The surface of acylphosphatase covered by this nanobody took in several β-strands, the ends of neighbouring helices and a long loop near the C-terminus. It offered a mixture of hydrophobic side chains, charged groups and exposed backbone.

Target sequence: MAEGDTLISVDYEIFGKVQGVFFRKHTQAEGKKLGLVGWVQNTDRGTVQGQLQGPTSKVRHMQEWLKTKGSPKSHIDRANFINEKTIPKLDYSDFQIVK

Starting nanobody sequence: EVQLLESGGGEVQPGGSLRLSCAASGFTISDYLVSWYRQAPGKQREWVSTITRSGGPMYAESVKGRFTISRDNAKNTLYLQMSSLRAEDTAVYYCAADKGRPPSSRGSYDYDMDYWGQGTLVTVKP

Computed backbone of the complex, before any changes:
Amino acid sequence: MAEGDTLISVDYEIFGKVQGVFFRKHTQAEGKKLGLVGWVQNTDRGTVQGQLQGPTSKVRHMQEWLKTKGSPKSHIDRANFINEKTIPKLDYSDFQIVK
Amino acid sequence: EVQLLESGGGEVQPGGSLRLSCAASGFTISDYLVSWYRQAPGKQREWVSTITRSGGPMYAESVKGRFTISRDNAKNTLYLQMSSLRAEDTAVYYCAADKGRPPSSRGSYDYDMDYWGQGTLVTVKP
Repeated sequence: MAEGDTLISVDYEIFGKVQGVFFRKHTQAEGKKLGLVGWVQNTDRGTVQGQLQGPTSKVRHMQEWLKTKGSPKSHIDRANFINEKTIPKLDYSDFQIVK
Repeated sequence: EVQLLESGGGEVQPGGSLRLSCAASGFTISDYLVSWYRQAPGKQREWVSTITRSGGPMYAESVKGRFTISRDNAKNTLYLQMSSLRAEDTAVYYCAADKGRPPSSRGSYDYDMDYWGQGTLVTVKP
């Protein structure tokens, strides 16, 4: 099958001015808009972390959003993506903010 | 008793359209991630489309722009509107539902859906 016909999972962590700027709310909204599932969470380190799952092309769009845009008041210094893998099915039924 | 019952399969010419239905009973589909998969003769079952609990649709690249997934919560029914059908779309189409898991553990993956239908055959004539 073509690569774009597969579901993938990617973990992420976003560094910068990303807490206290509605970053999680905007991340959830963008993830839902793209039809992705997963989650987003503030860390004790001042970063935002989470997991994305969905079609490869949609995950790539979300990764670009997390690298370059984020919420209106945010400033993104760096985005790390790890643990990318093909998955046989989605692990989550929606895109959730984790507290 | 939990059931997913597919219908709407049949024979169609290339370029034609079909609408598949999947009637759910014994659970509320809006609480689940619900999907279509297909299996062509001699091939592995492959993912086609999913709709999330919040209503976000997803599509395999091979069907994007031609297939539309939708859900009617009042009828507890999942649909797949197929258009511009091609010979390679010939397969048994299955609906499936999965509750998912909370993100708290991130531990092991469950590689099977909670529920599967029995399938409906779609044949696109060469």

At the start, the binder's CDR3 lay along target residues K89 to S93 and reached target W39. CDR1 and CDR2 covered the adjoining surface, and the framework met the target's N-terminal end. Numbering runs sequentially along each chain and follows no antibody scheme.

Structures and binding changes alike were computed rather than measured, with each outcome reflecting how a structure predictor rated the variant's interface. Every round mutated the reference, meaning the best design so far, and was compared with it.

Round 1 made S105K in CDR3, where the serine had no stable contact with the target. The predicted effect was positive, and the variant became the reference. The lysine only grazed target W39, while binder E61 lost a backbone hydrogen bond to target G4, so the contacts did not explain the gain.

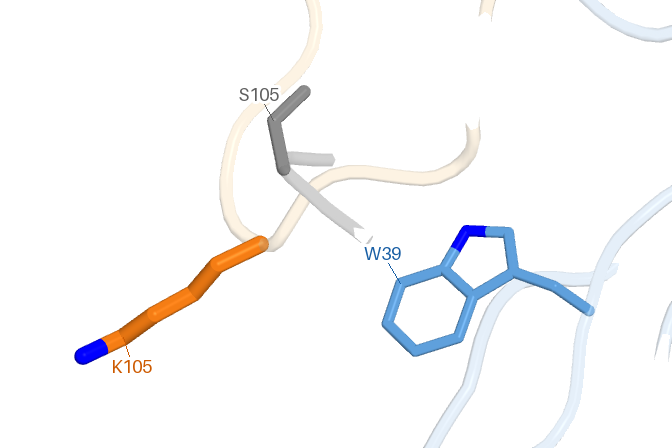
S105K beside target W39, with the old binder laid onto the new pose, the old side chain gray, the new one orange and the target blue. In every panel, a dashed line is a polar contact in that particular model; the text counts only contacts that most of the models share.

Round 2 tried Y111P in CDR3. The tyrosine had rested against target K89 and D91, hydrogen bonding to the first and to the backbone of the second. The modelled interaction got weaker. Proline made no lasting contact and the binder sat differently, probably because its small ring could replace neither the aromatic surface nor the hydroxyl.

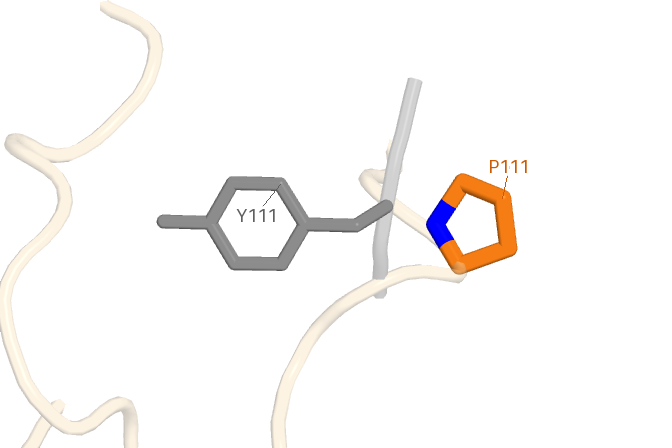
Y111P, with the old binder laid onto the new pose and no target residue near enough to draw.

In round 3, D98Y replaced a CDR3 aspartate that formed a salt bridge with target K89. The variant scored far below the reference and could not be placed reliably on the target. Losing the charge pair was a likely cause, though the added bulk may also have mattered.

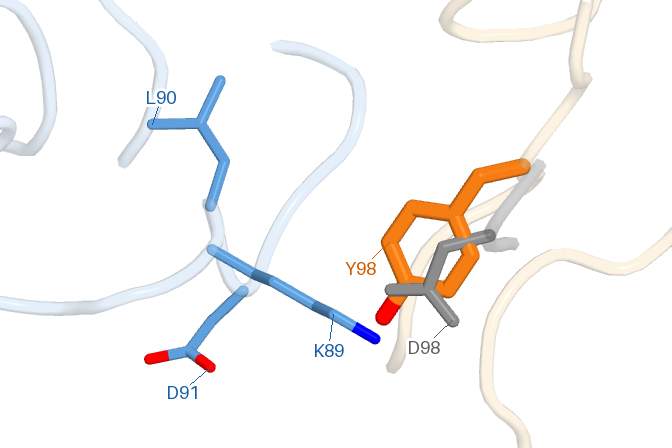
D98Y with target K89, L90 and D91.

Round 4 introduced P57T at a CDR2 proline with no consistent target partner. This mutation was expected to enhance affinity greatly and was carried forward with S105K. Threonine merely brushed target G35, too little to account for the change. Removing proline's backbone constraint may have let CDR2 settle more comfortably.

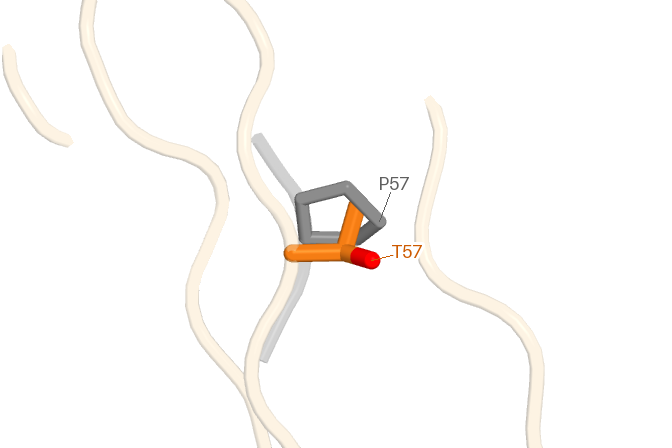
P57T, with no target residue near enough to draw.

Round 5 reversed a CDR3 charge with R101E, at a residue whose backbone hydrogen bonded to that of target D91. The predicted effect was strongly negative, and no dependable pose emerged. Glutamate could in principle make the same backbone bond, so repulsion from the acidic target D91 offered a more plausible explanation.

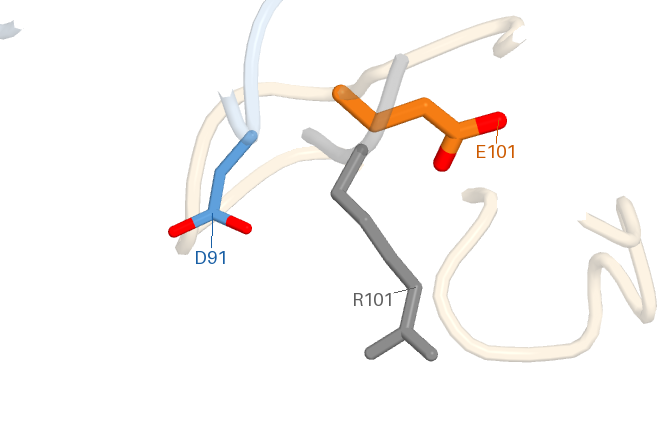
R101E with target D91.

In round 6, L33Y changed the CDR1 leucine that nestled against target L90 and S93. The modelled interaction became much weaker, leaving the binder's placement uncertain. A space that suited leucine was probably too tight for a long, rigid aromatic side chain.

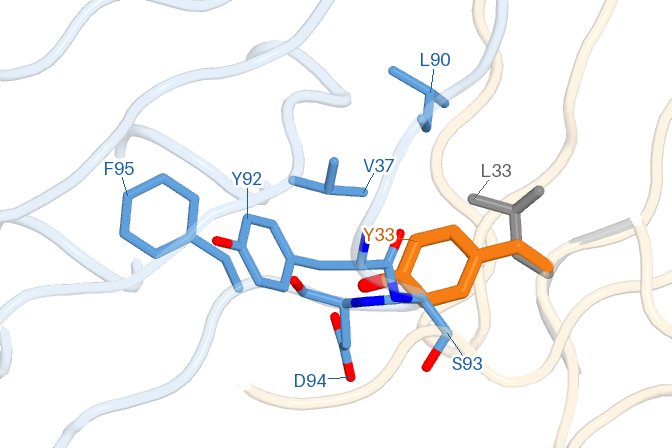
L33Y laid onto the earlier design's pose, with target V37, L90, Y92, S93, D94 and F95.

Round 7 made S54N in CDR2, where the serine hydrogen bonded to target D94. This variant scored below the reference. Asparagine leaned on target K32 instead, and binder Y111 gained packing against target D91. The longer amide apparently could not reproduce the geometry of serine's hydrogen bond.

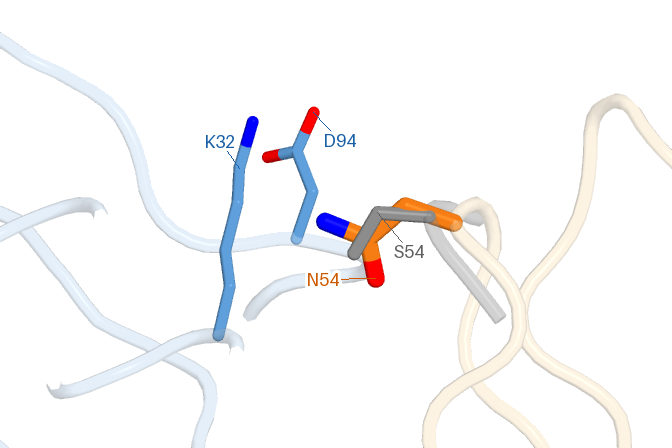
S54N with target K32 and D94.

Round 8 replaced the same serine, the partner of target D94, through S54K. The mutation was expected to reduce affinity sharply, and it yielded no trustworthy pose. Although lysine might have paired with the aspartate, its length and the nearby positive charge of target K32 probably counted against it.

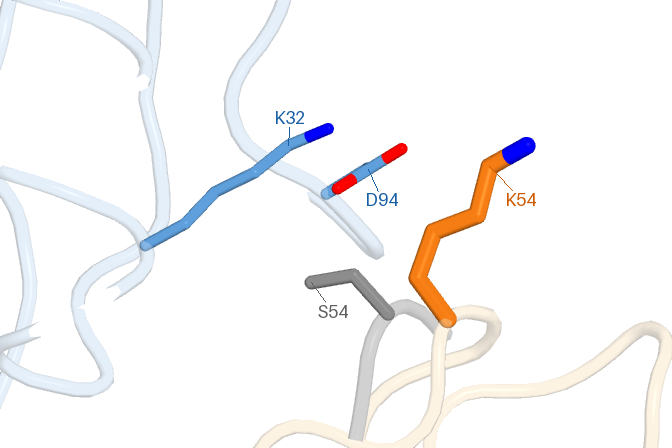
S54K with target K32 and D94.

Round 9 combined G56S/K105L. In the reference, the CDR2 glycine lightly touched target G35, while the CDR3 lysine by now lay against target W39 and hydrogen bonded to target Q49. Together the mutations had a large negative predicted effect. The binder shifted, with its S56 bonding to target K85 and its L105 keeping only the tryptophan contact. Lost glycine flexibility or the lost lysine bond could have been responsible, but the pair did not separate them.

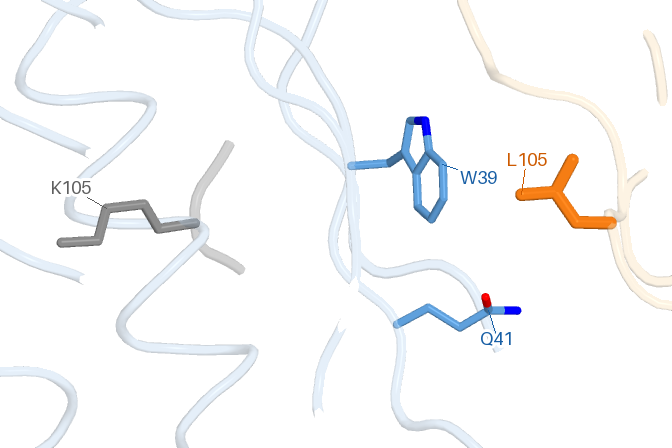
K105L with target W39 and Q41, the old binder laid onto the new pose.

In round 10, P103S removed a CDR3 proline seated against target W39, Q96 and V98. The variant scored well below the reference, with no reliable arrangement of the complex. Proline likely supplied both a nonpolar surface for this patch and stiffness for the loop, and serine offered little of either.

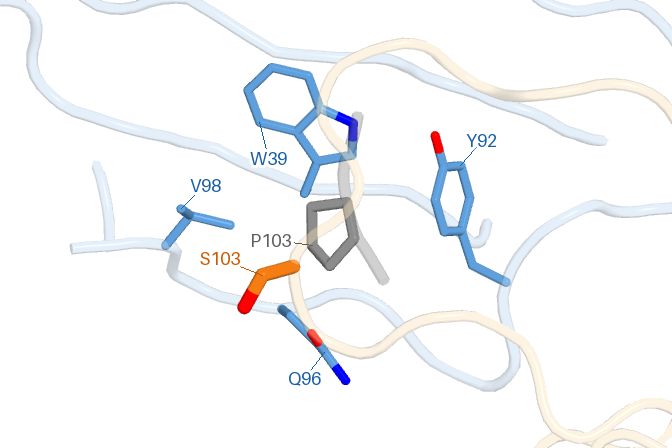
P103S with target W39, Y92, Q96 and V98.

Round 11 paired R53K/S104G. The CDR2 arginine had contacted target S93 and D94 and shared a backbone hydrogen bond with the former, while the CDR3 serine skimmed target W39, Q51 and Y92. The modelled interaction got stronger, and both mutations joined the reference.

Lysine preserved the arginine's contacts, and glycine lightly touched target W39 and V98. Nearby, the backbone of binder G107 gained hydrogen bonds to target D11 and Q51, and binder Y111 gained packing against target D91, although binder K105 lost its packing against target W39. Glycine may have allowed CDR3 to reshape, but neither mutation was tested alone.

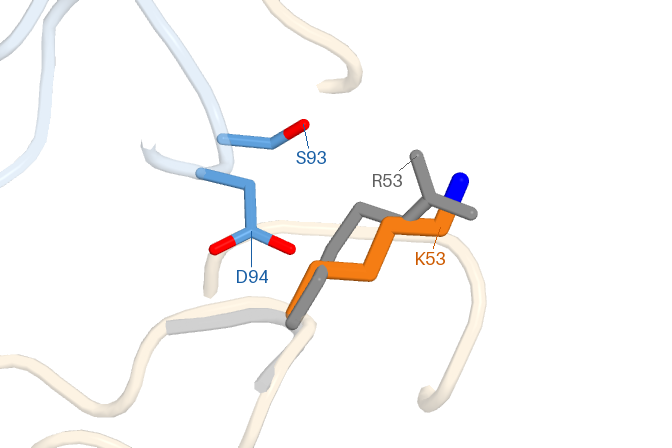
R53K with target S93 and D94.

Round 12 tested Y109V in CDR3, where tyrosine lay against target D91 and Y92 and made a backbone hydrogen bond to the aspartate. The predicted effect was negative. Valine scarcely reached target D91, and several other contacts disappeared, including the hydrogen bond from binder Y111 to target K89. The short, branched side chain seemed unable to support the loop as the ring had.

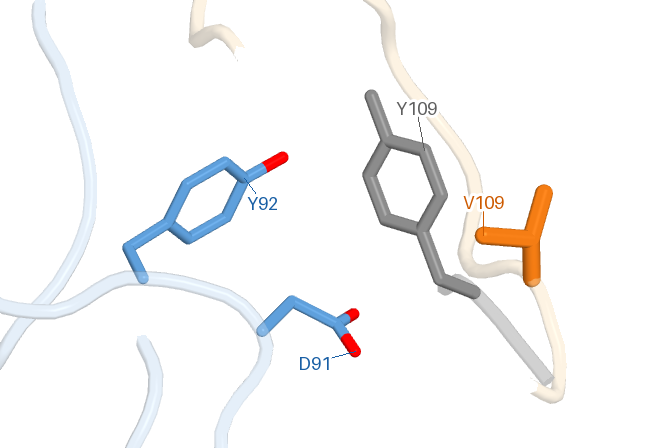
Y109V with target D91 and Y92.

Round 13 returned to the aspartate paired with target K89, this time with D98W. A large reduction in affinity was predicted. Tryptophan pressed against that lysine and hydrogen bonded to the backbone of target L90. Binder R101 also gained contacts, but binder Y109 lost its hold on target D91 and Y92. As with D98Y, an aromatic ring appeared to be a poor substitute for a compact negative charge.

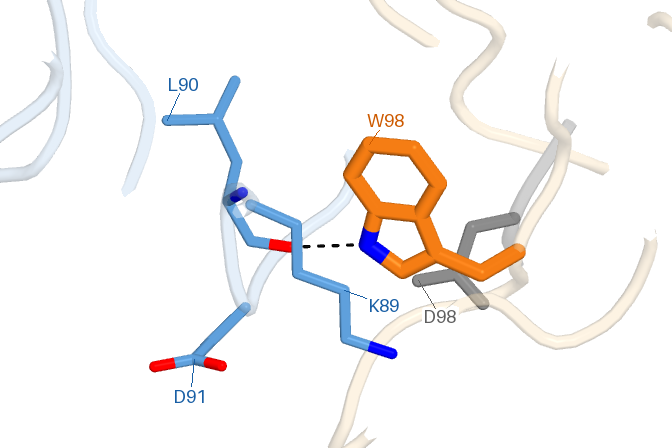
D98W with target K89, L90 and D91.

In round 14, Y111W enlarged the tyrosine that packed and hydrogen bonded with target K89 and D91. The variant scored below the reference. Tryptophan made only glancing contact with both, and binder G107 and Y109 lost their backbone hydrogen bonds to the target. Taken with Y111P, this suggested that the site favored tyrosine's particular size and hydroxyl.

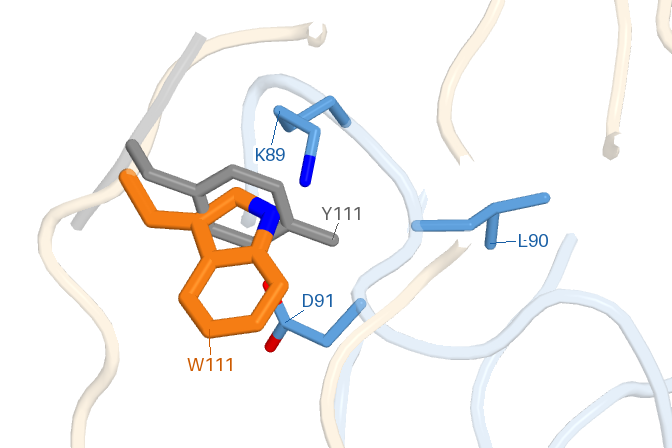
Y111W with target K89, L90 and D91.

Round 15 brought together M58K/Y109I. The CDR2 methionine had spread across target G35, L36, G54, P55 and L90, and the CDR3 tyrosine had engaged target D91 and Y92. The modelled interaction weakened greatly. Lysine retained only target G35, isoleucine had no persistent contact, and binder K53 lost its backbone bond with target S93. A charge in a largely nonpolar patch plausibly compounded the loss of the ring, though the share of each remained unknown.

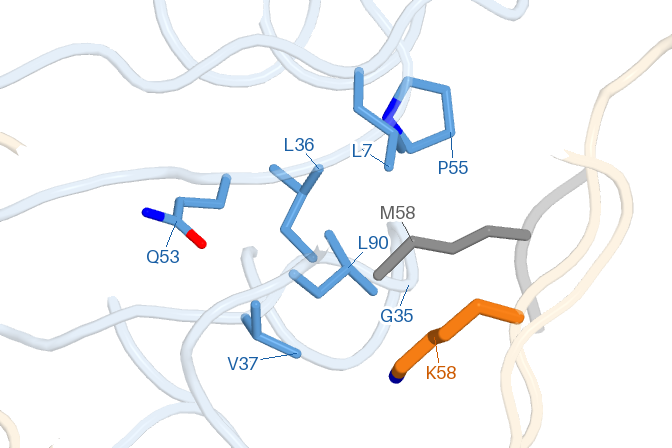
M58K with target L7, G35, L36, V37, Q53, P55 and L90.

Round 16 made P102T/S108Y in CDR3, where the proline just reached target Y92 and the serine hydrogen bonded to target K85. The pair was expected to reduce affinity. Threonine kept the faint contact, while tyrosine covered target K85, I87, P88 and D91 and bonded to the backbone of target K89. Binder R101 gained a salt bridge to target D91, but binder Y109 lost its packing against target D91 and Y92. The new contacts may have displaced more useful ones, although neither mutation could be singled out.

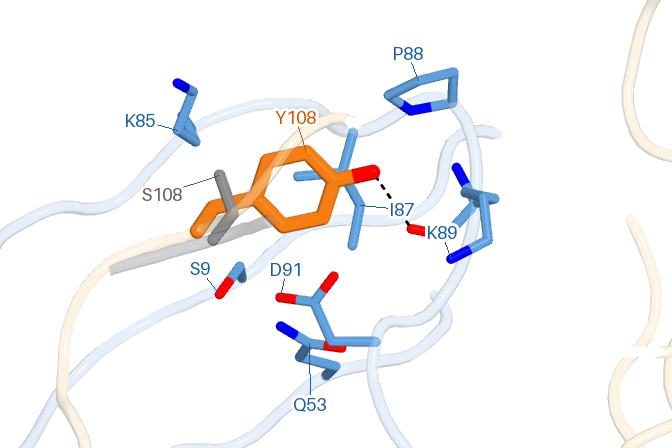
S108Y with target S9, Q53, K85, I87, P88, K89 and D91.

The best design overall was the reference established in round 11. It carried R53K/P57T/S104G/S105K and scored far above the start, with a confidently predicted interface.

Final nanobody sequence: EVQLLESGGGEVQPGGSLRLSCAASGFTISDYLVSWYRQAPGKQREWVSTITKSGGTMYAESVKGRFTISRDNAKNTLYLQMSSLRAEDTAVYYCAADKGRPPGKRGSYDYDMDYWGQGTLVTVKP

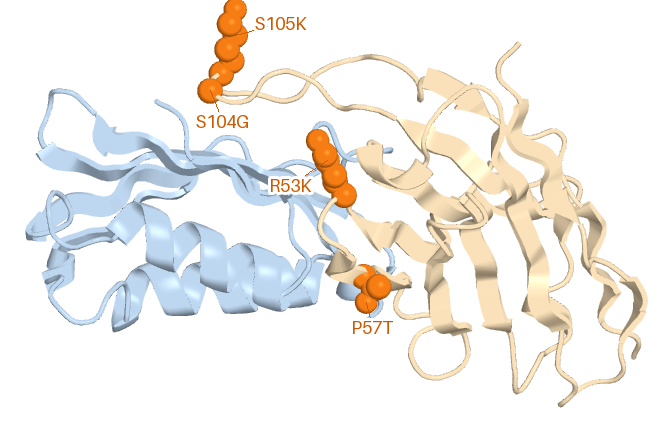
The whole final complex, with the target pale blue, the binder pale orange and the side chains that differ from the start as orange spheres.

The predictions favored a binder that gripped the target's K89 to D94 loop with closely matched side chains. On the binder, that meant aspartate at 98 for the salt bridge, tyrosines at 109 and 111 for packing and hydrogen bonds, leucine at 33, a small hydroxyl at 54, and arginine rather than glutamate at 101. Beside that loop, binder P103 suited the patch around target W39, and binder M58 appeared to suit the nonpolar surface around target L36 and P55, though it was changed only in a pair.

The predicted gains came mostly at binder positions with little direct contact: threonine at 57, lysine at 105, and glycine at 104 together with the conservative lysine at 53. The predictions argued against aromatic bulk at 33 or 98, longer side chains at 54, and replacing the tyrosine at 109 or 111. They also gave no reason to count new contacts as progress when established ones were lost in exchange.